The nanobody covered a patch made of a helix, a neighbouring strand and the loop that joins them, on a BON domain-containing protein from an unclassified Rubrivirga.

The target sequence was: MSVSAQVLGYGLPHAIRALVERHQVARAKTTSDLSLARRLRDSVRASDLAVKGLTVYVHDGAVSLYGTVPGTTDRERVLSIVTTIPGVRRIVDHLRLADA

The starting nanobody was: QVQLQESGGGLVQAGGSLKLSCTASGLTPSIKYLGWFRQIARKKREFVASIALKVDYTNYLDSVKGRFIISRDDAKNTLYLQMNSLKPEDTAVYYCAAGKRYGVYSSEEGYAYWGQGTQVTVSS

A model of the two together, with the target as the first chain:
Amino acid sequence: MSVSAQVLGYGLPHAIRALVERHQVARAKTTSDLSLARRLRDSVRASDLAVKGLTVYVHDGAVSLYGTVPGTTDRERVLSIVTTIPGVRRIVDHLRLADA
Amino acid sequence: QVQLQESGGGLVQAGGSLKLSCTASGLTPSIKYLGWFRQIARKKREFVASIALKVDYTNYLDSVKGRFIISRDDAKNTLYLQMNSLKPEDTAVYYCAAGKRYGVYSSEEGYAYWGQGTQVTVSS
């Protein structure tokens, strides 16, 4: 994950357009992944689920989830929410049970 | 009406492989997950594997991870379970199931529709 790319493409000189275009494509993907990660985190938080230490990584719609939940039902509820969010293409589940 | 039909069960030696199929008809957009369960005589059905229909997400019973692979062919509405490195403990009737409810896809209560089952027997 990197710093937001939305700022860098604004107003740049003509002479570096080729480099800017490659950078803008990479930034658009990064921006899309960051937006998806924020929506995922916000959706889980809005659901008031008992998940601790939720960390979400996104790369090209592939979502990796980390965190601790009290039980199997809570794990399934988190995953259920994530599978409904537009843009999620794949899930890598690293959630842990608090008393495993 | 949602209908599920399992096939591919049989007798196999320990260490062997078997691939189960489940043909589904009548699936509606409300169906969110497909899964495999198994039942050893007179016991509760045990979760084996599940797959979400809209995303690439699978879940497995711990004792079958790395040995069993759930997959599907959307064009044929067919669910598969590739079972490798089979053990006598895997002997059971295997059921295909379809569920509408998020949050409980690893338990029977999350699944509304069930097939008739196919016998898998693993000999020593």

Nothing here was measured: a model predicted each structure, and the binding changes reflect its judgement of each interface. Residues are numbered sequentially along each chain, not by an antibody scheme. A script chose the swaps and made each mutant from the best design so far, called the baseline.

On the target, the helix included E76, L79, S80, T83 and T84, the loop included I85, V88 and R89, and the strand included R90, I91 and D93. In the starting binder's CDR2, V55 lay against target T83, V88 and R89. Binder D56 made backbone-to-backbone hydrogen bonds with R89 and I91 and a salt bridge with R90, while binder Y57 rested on L79 and I91 and hydrogen-bonded to D93. Along the helix, Y33 of CDR1 hydrogen-bonded to T83. From CDR3, Y102 touched S80, and both S106 and the backbone of Y105 hydrogen-bonded to E76.

The first mutant combined Y33G in CDR1, D56E in CDR2 and R101S in CDR3, and it was predicted to bind better. Glycine gave up the hydrogen bond to target T83. E56 kept the backbone pairing and still leaned on target R90, though without the salt bridge, and position 101 had no lasting contact before or after. The binder also shifted, so that its Y57 hydrogen-bonded to target R75 and its V104 reached target L79. The new seating may have outweighed the lost polar contacts, but no single swap could be credited. All three entered the baseline.

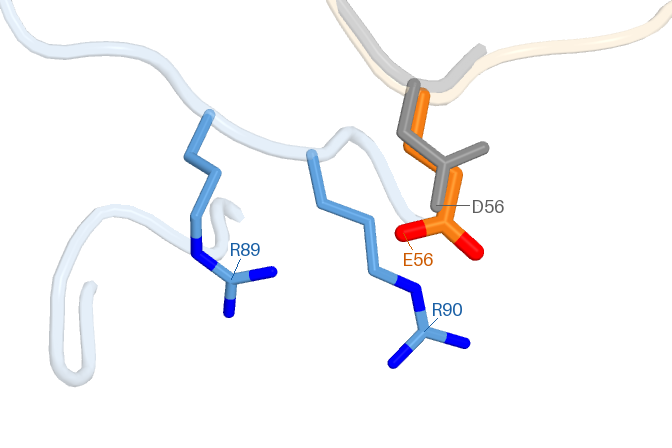
The D56E swap beside target R89 and R90, with the old side chain in gray, the new one in orange and target residues in blue. The close-ups each come from a single predicted structure, whose polar contacts are dashed; the description keeps to bonds found in a majority of the models.

Y102P, alone in CDR3, ranked far higher. The tyrosine had lain against target S80 and T84, whereas proline sat on S80 and T83, and binder V55 gained a contact with target I91. Proline is compact and restricts its own backbone, so it may have held CDR3 in a shape that fitted the helix closely. This swap was carried forward.

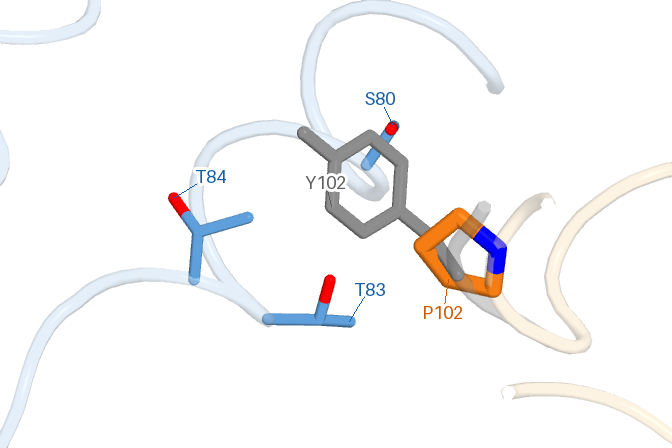
Y102P with target S80, T83 and T84.

With V55F, Y57A and V104R, the nanobody was far less likely to bind, by the model. In the baseline, V55 nestled among target T83, V88 and I91, Y57 covered L79 and I91, and V104 lay across E76, L79 and S80. The mutant could not be placed reliably, so its contacts were unknown. Added bulk, a lost ring and a new charge could each have disturbed this largely nonpolar patch. The baseline stayed as it was.

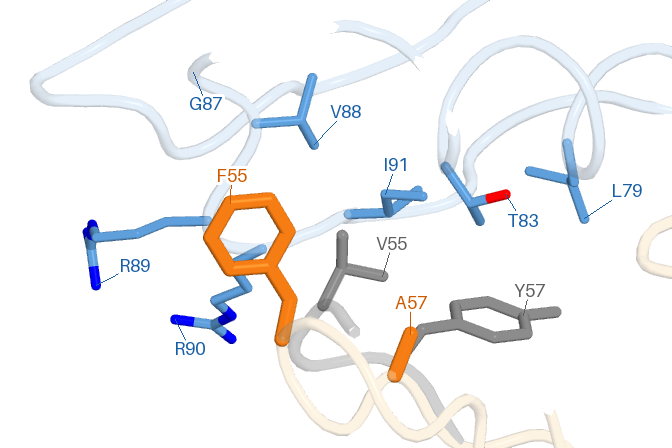
V55F and Y57A overlaid on the baseline pose, near target L79, T83, V88 and I91.

Three CDR3 swaps, P102L, V104R and S106M, gave far worse predicted binding and were discarded. The model found no convincing arrangement for the complex. All the old residues had faced the helix, with S106 bonding to target E76 through both backbone and side chain. Methionine lacks serine's hydroxyl, and all three replacements are larger, so the loop may no longer have fitted.

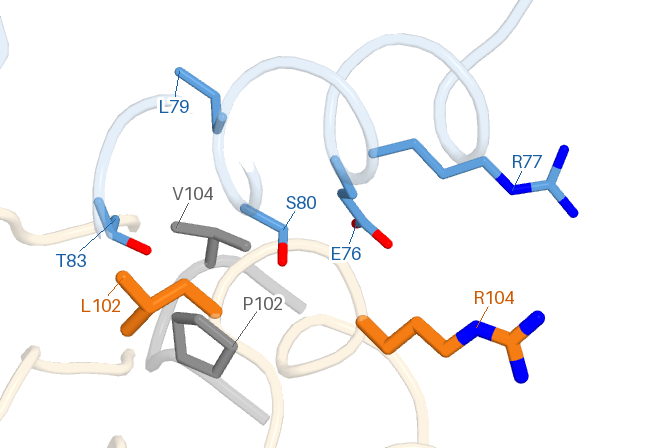
V104R and P102L laid onto the baseline pose, with target E76, L79, S80 and T83.

The mutant carrying V55G, Y57R and V104A ranked far lower and was also dropped. Its position on the target was uncertain. Glycine and alanine offer much less surface than valine, and arginine brought a charge to the position that had covered target L79 and I91. A loss of hydrophobic packing was the plausible cause.

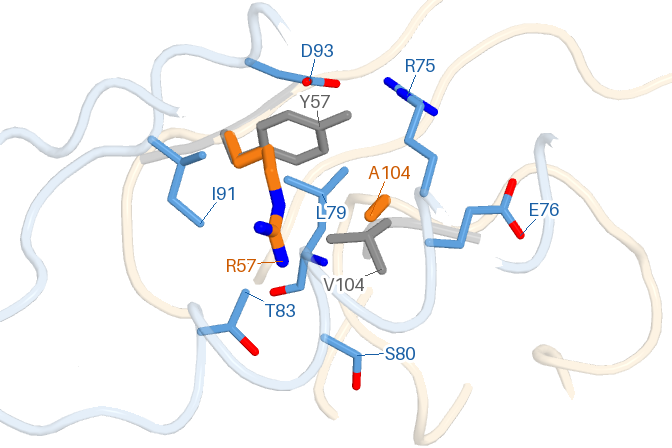
Y57R and V104A superimposed on the baseline pose, near target E76, L79, S80 and I91.

Pairing Y57V with V104I produced a design predicted to bind worse. V57 still touched target I91 but no longer reached L79, while I104 kept L79 and lost E76 and S80. Elsewhere, binder V55 picked up target R90 and binder P102 lost T83. Both swaps preserved nonpolar character, which suggested that shape mattered here as well as greasiness. Neither was kept.

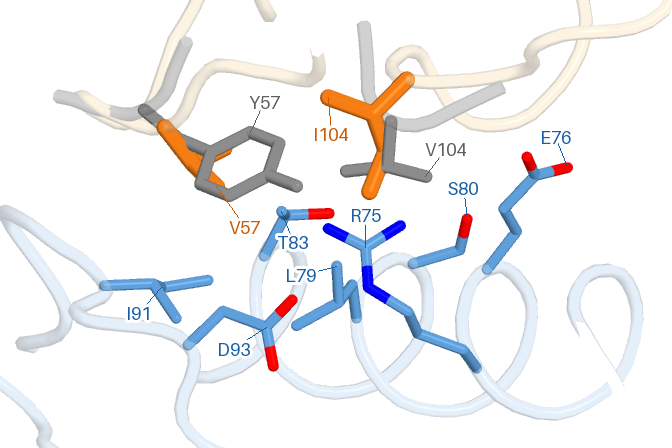
V104I and Y57V among target E76, L79, S80, T83 and I91.

V55L together with S106D made binding far less likely, by the model, and the baseline stood. No dependable pose emerged. Aspartate would put a negative charge where serine had bonded to the acidic target E76, and leucine might have been too long for the space between T83, V88 and I91. Either could have accounted for the fall.

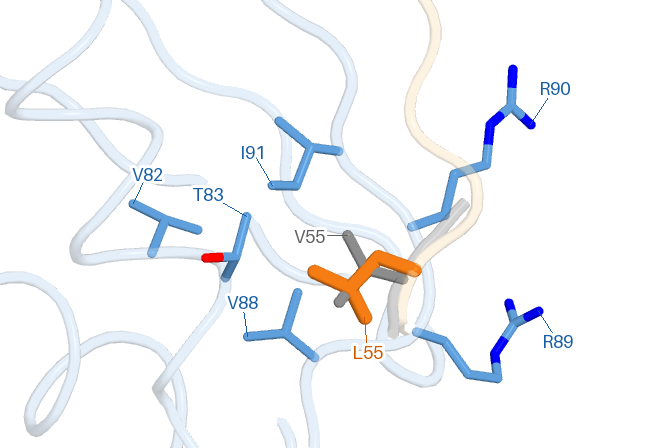
V55L laid onto the baseline pose, with target T83, V88 and I91.

In CDR2, the set V55K, Y57H and N59W ranked far below the baseline and was set aside. The model could not settle on a placement. Lysine and histidine made two packing positions more polar, and tryptophan added a large ring where N59 had only grazed target R75, but their separate effects could not be read.

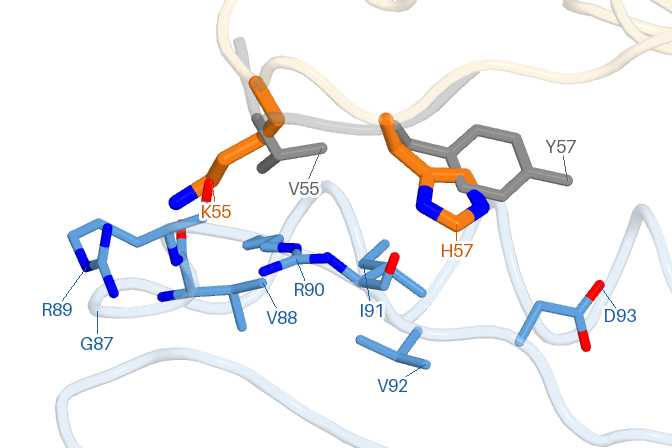
V55K and Y57H overlaid on the baseline pose, along target G87 to D93.

A mutant with E56L, P102V and V104S was predicted to bind far worse. L56 preserved the backbone bonds to target R89 and I91 and the contact with R90. V102 touched L79 and S80 and made a backbone hydrogen bond to E76, but left T83. S104 merely brushed T72 and E76, where valine had packed across the helix. That lost packing, or the loss of proline's stiffness, may have been responsible, and none of the swaps was retained.

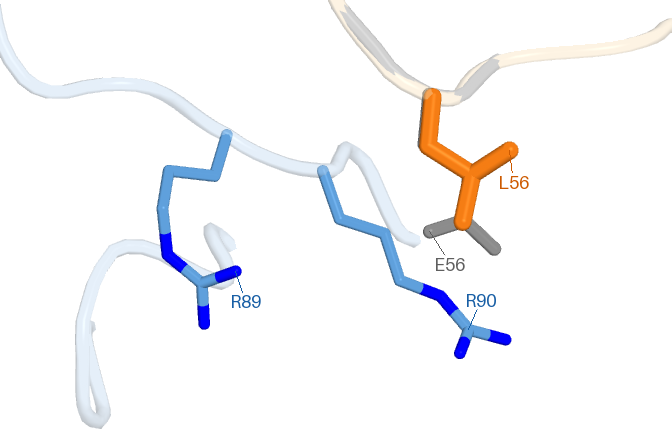
E56L next to target R89 and R90.

The single swap P102F ranked lower. Phenylalanine lay on target T83 and T84 and gave up the contact with S80. Like the original tyrosine, it reached T84, and it probably suited this spot less well than the small, rigid proline, which stayed in the baseline.

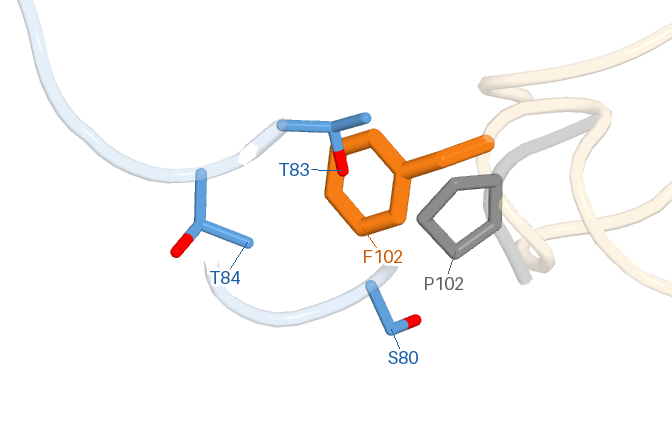
P102F with target S80, T83 and T84.

N59E and S106K left the nanobody far less likely to bind, by the model. Both might look like charge matches, to target R75 and E76 respectively. Yet E59 only skimmed R75, as asparagine had, and K106 lost serine's hydrogen bonds to E76 without finding a stable partner. Binder Y57 also came off target L79. A long, flexible lysine apparently could not stand in for a short, well-placed hydroxyl, and the pair was rejected.

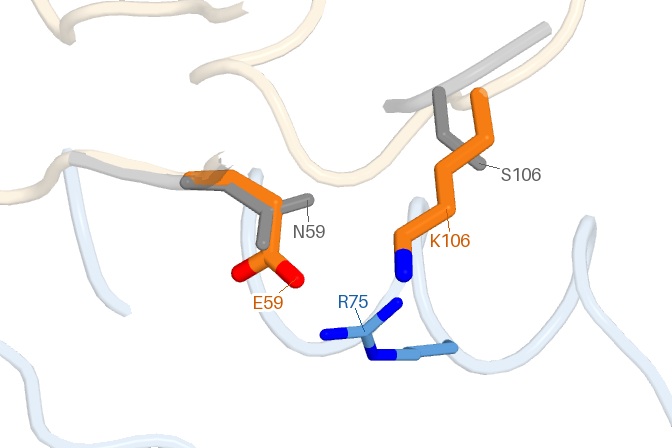
S106K and N59E with target R75, the old binder laid onto the new pose.

Predicted binding for E56T, V104P and Y105M was far worse, so the baseline was unchanged. The complex was too uncertain to assign contacts. Y105 had rested on target E76 and S80 beside V104, so this mutant altered two neighbours facing the helix as well as the residue paired with the strand.

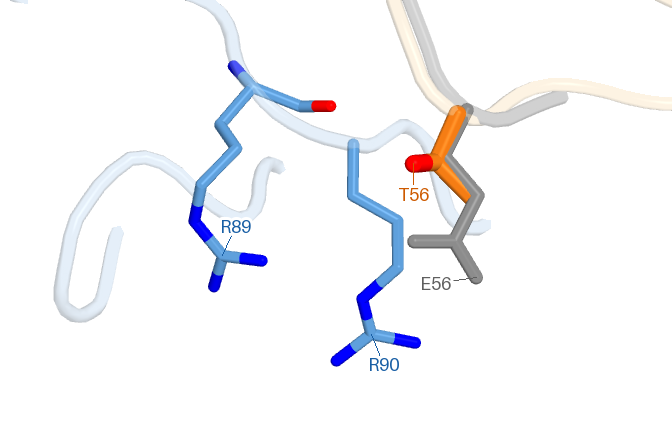
E56T beside target R89 and R90.

The combination of Y57F, N59T and Y105R ranked far lower and was not adopted. F57 kept the contacts with target L79 and I91, and T59 remained at the fringe of R75. R105, however, held on to nothing, where tyrosine had covered E76 and S80. That was the clearest structural loss, although the swap was not tested alone.

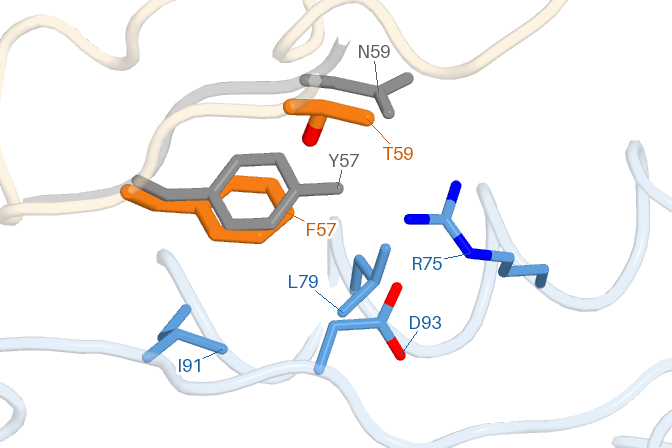
Y57F and N59T with target R75, L79, I91 and D93.

On its own, P102W was predicted to bind far worse. Tryptophan touched target T83 but lost S80. Tyrosine, phenylalanine and tryptophan had now each ranked below proline in a direct comparison, consistent with a site that favored a compact residue or a constrained backbone. Proline remained.

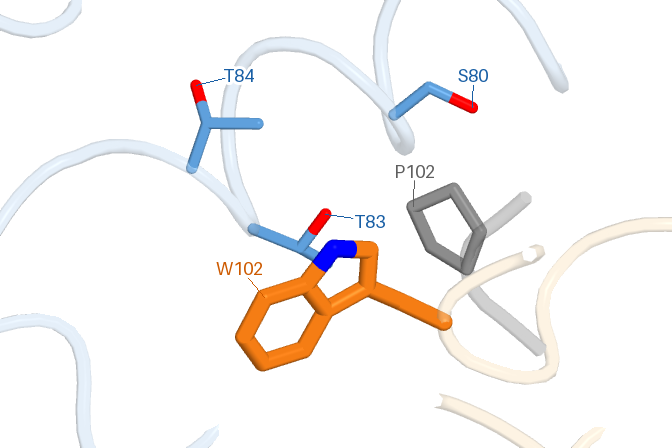
P102W against target S80, T83 and T84.

The model rated a mutant bearing E56D, S101R and V104P far less likely to bind. The first two swaps restored starting residues and left their own contacts unchanged: D56 stayed paired with target R89 and I91, and R101 had no consistent partner. P104 lost L79 and only glanced off E76 and S80, while binder V55 gained R90. Weaker packing on the helix seemed the likeliest explanation, and the baseline was kept.

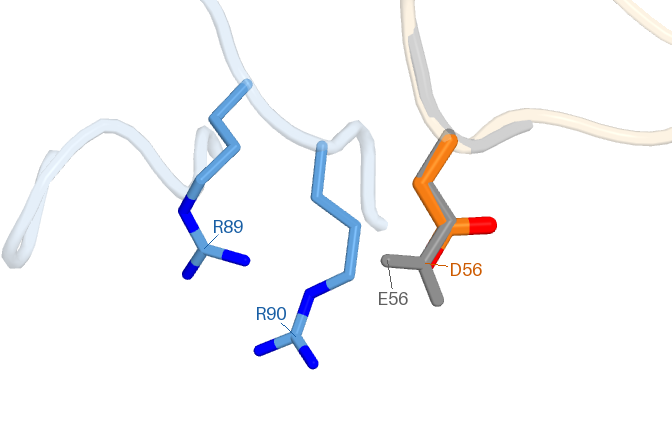
E56D near target R89 and R90.

K54R in CDR2 and A112D in CDR3 together ranked higher. Lysine had made no persistent contact, but R54 hydrogen-bonded to the backbone of target T83, I85 and V88, where the helix runs into the loop. Helix ends tend to expose carbonyl oxygens, and arginine's flat guanidinium group can donate to several at once. Position 112 had no stable contact in either form, so R54 was the more likely contributor, though it was not isolated. Both swaps joined the baseline.

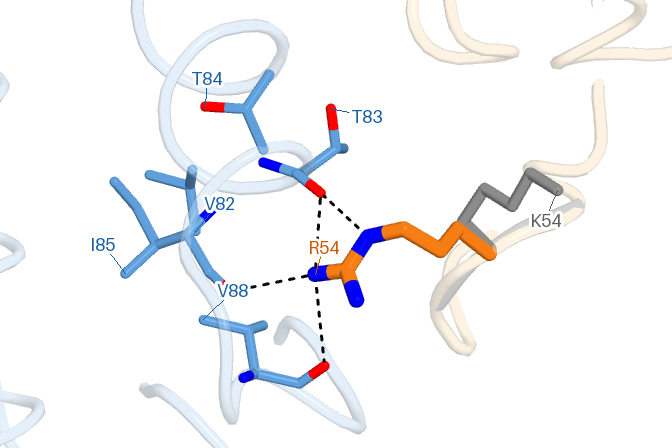
K54R with target V82, T83, T84, I85 and V88.

Made on that baseline, L53A with V104S was predicted to bind far worse and was not kept. The model gave no trustworthy pose. Serine removed the nonpolar side chain that had lain across target E76, L79 and S80. Binder L53 had made no regular contact with the target, though it may have supported the shape of CDR2.

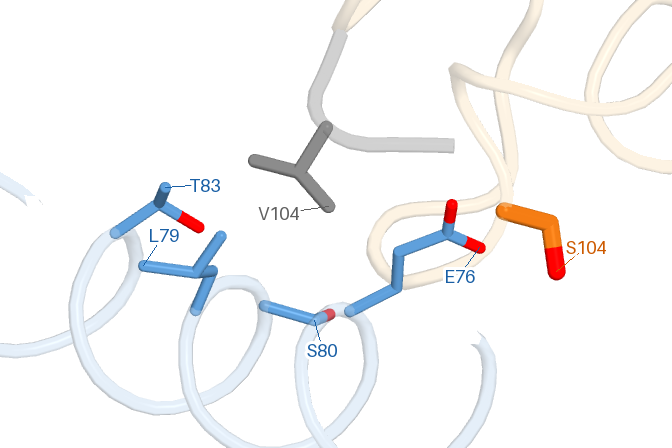
V104S laid onto the baseline pose, with target E76, L79, S80 and T83.

Swapping three consecutive CDR2 residues, as V55Y, E56L and Y57D, gave a mutant that ranked far lower and was dropped. Its placement was unresolved. Tyrosine may have crowded the site of V55, and aspartate would be a poor partner for the nonpolar target L79 and I91.

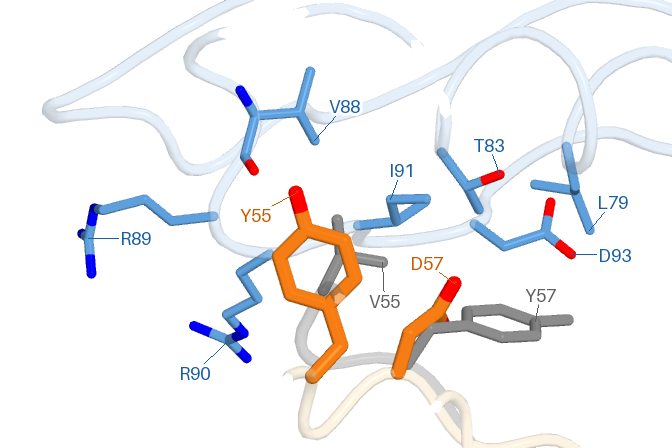
V55Y and Y57D overlaid on the baseline pose, near target L79, T83, V88 and I91.

The best design overall carried Y33G, K54R, D56E, R101S, Y102P and A112D. It was predicted to bind far better than the start, and its interface was modelled with confidence.

Its sequence was: QVQLQESGGGLVQAGGSLKLSCTASGLTPSIKGLGWFRQIARKKREFVASIALRVEYTNYLDSVKGRFIISRDDAKNTLYLQMNSLKPEDTAVYYCAAGKSPGVYSSEEGYDYWGQGTQVTVSS

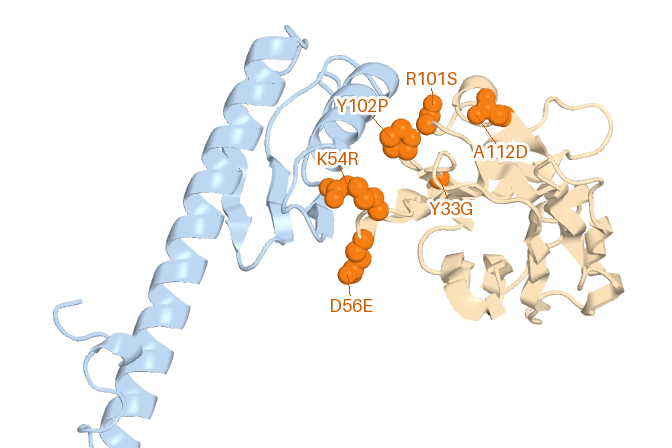
The whole final complex, with the target in pale blue, the binder in pale orange and side chains that differ from the start as orange spheres.

The predictions favored a binder that held the target's loop and strand with CDR2 and its helix mainly with CDR3. In CDR2, that meant arginine at 54 to reach the target backbone at the helix end, valine at 55 between T83, V88 and I91, and an aromatic ring at 57 spanning L79 and I91. Position 56 paired with R89 and I91 through its backbone, an arrangement that aspartate, glutamate and leucine all supported. In CDR3, the model preferred proline at 102 against target S80 and T83, valine at 104 over L79, tyrosine at 105 resting on E76 and hydrogen-bonding to S80, and serine at 106 bonded to E76.

The clearest thing to avoid was an aromatic residue at 102, since those swaps were compared singly. Every mutant that replaced binder V55, Y57, V104, Y105 or S106 also ranked lower, although each carried more than one swap. Taken together, the predictions favored keeping the close nonpolar fit around target L79 and I91, without adding charge or bulk or trimming it away, and keeping a small, neutral hydrogen-bond donor beside E76.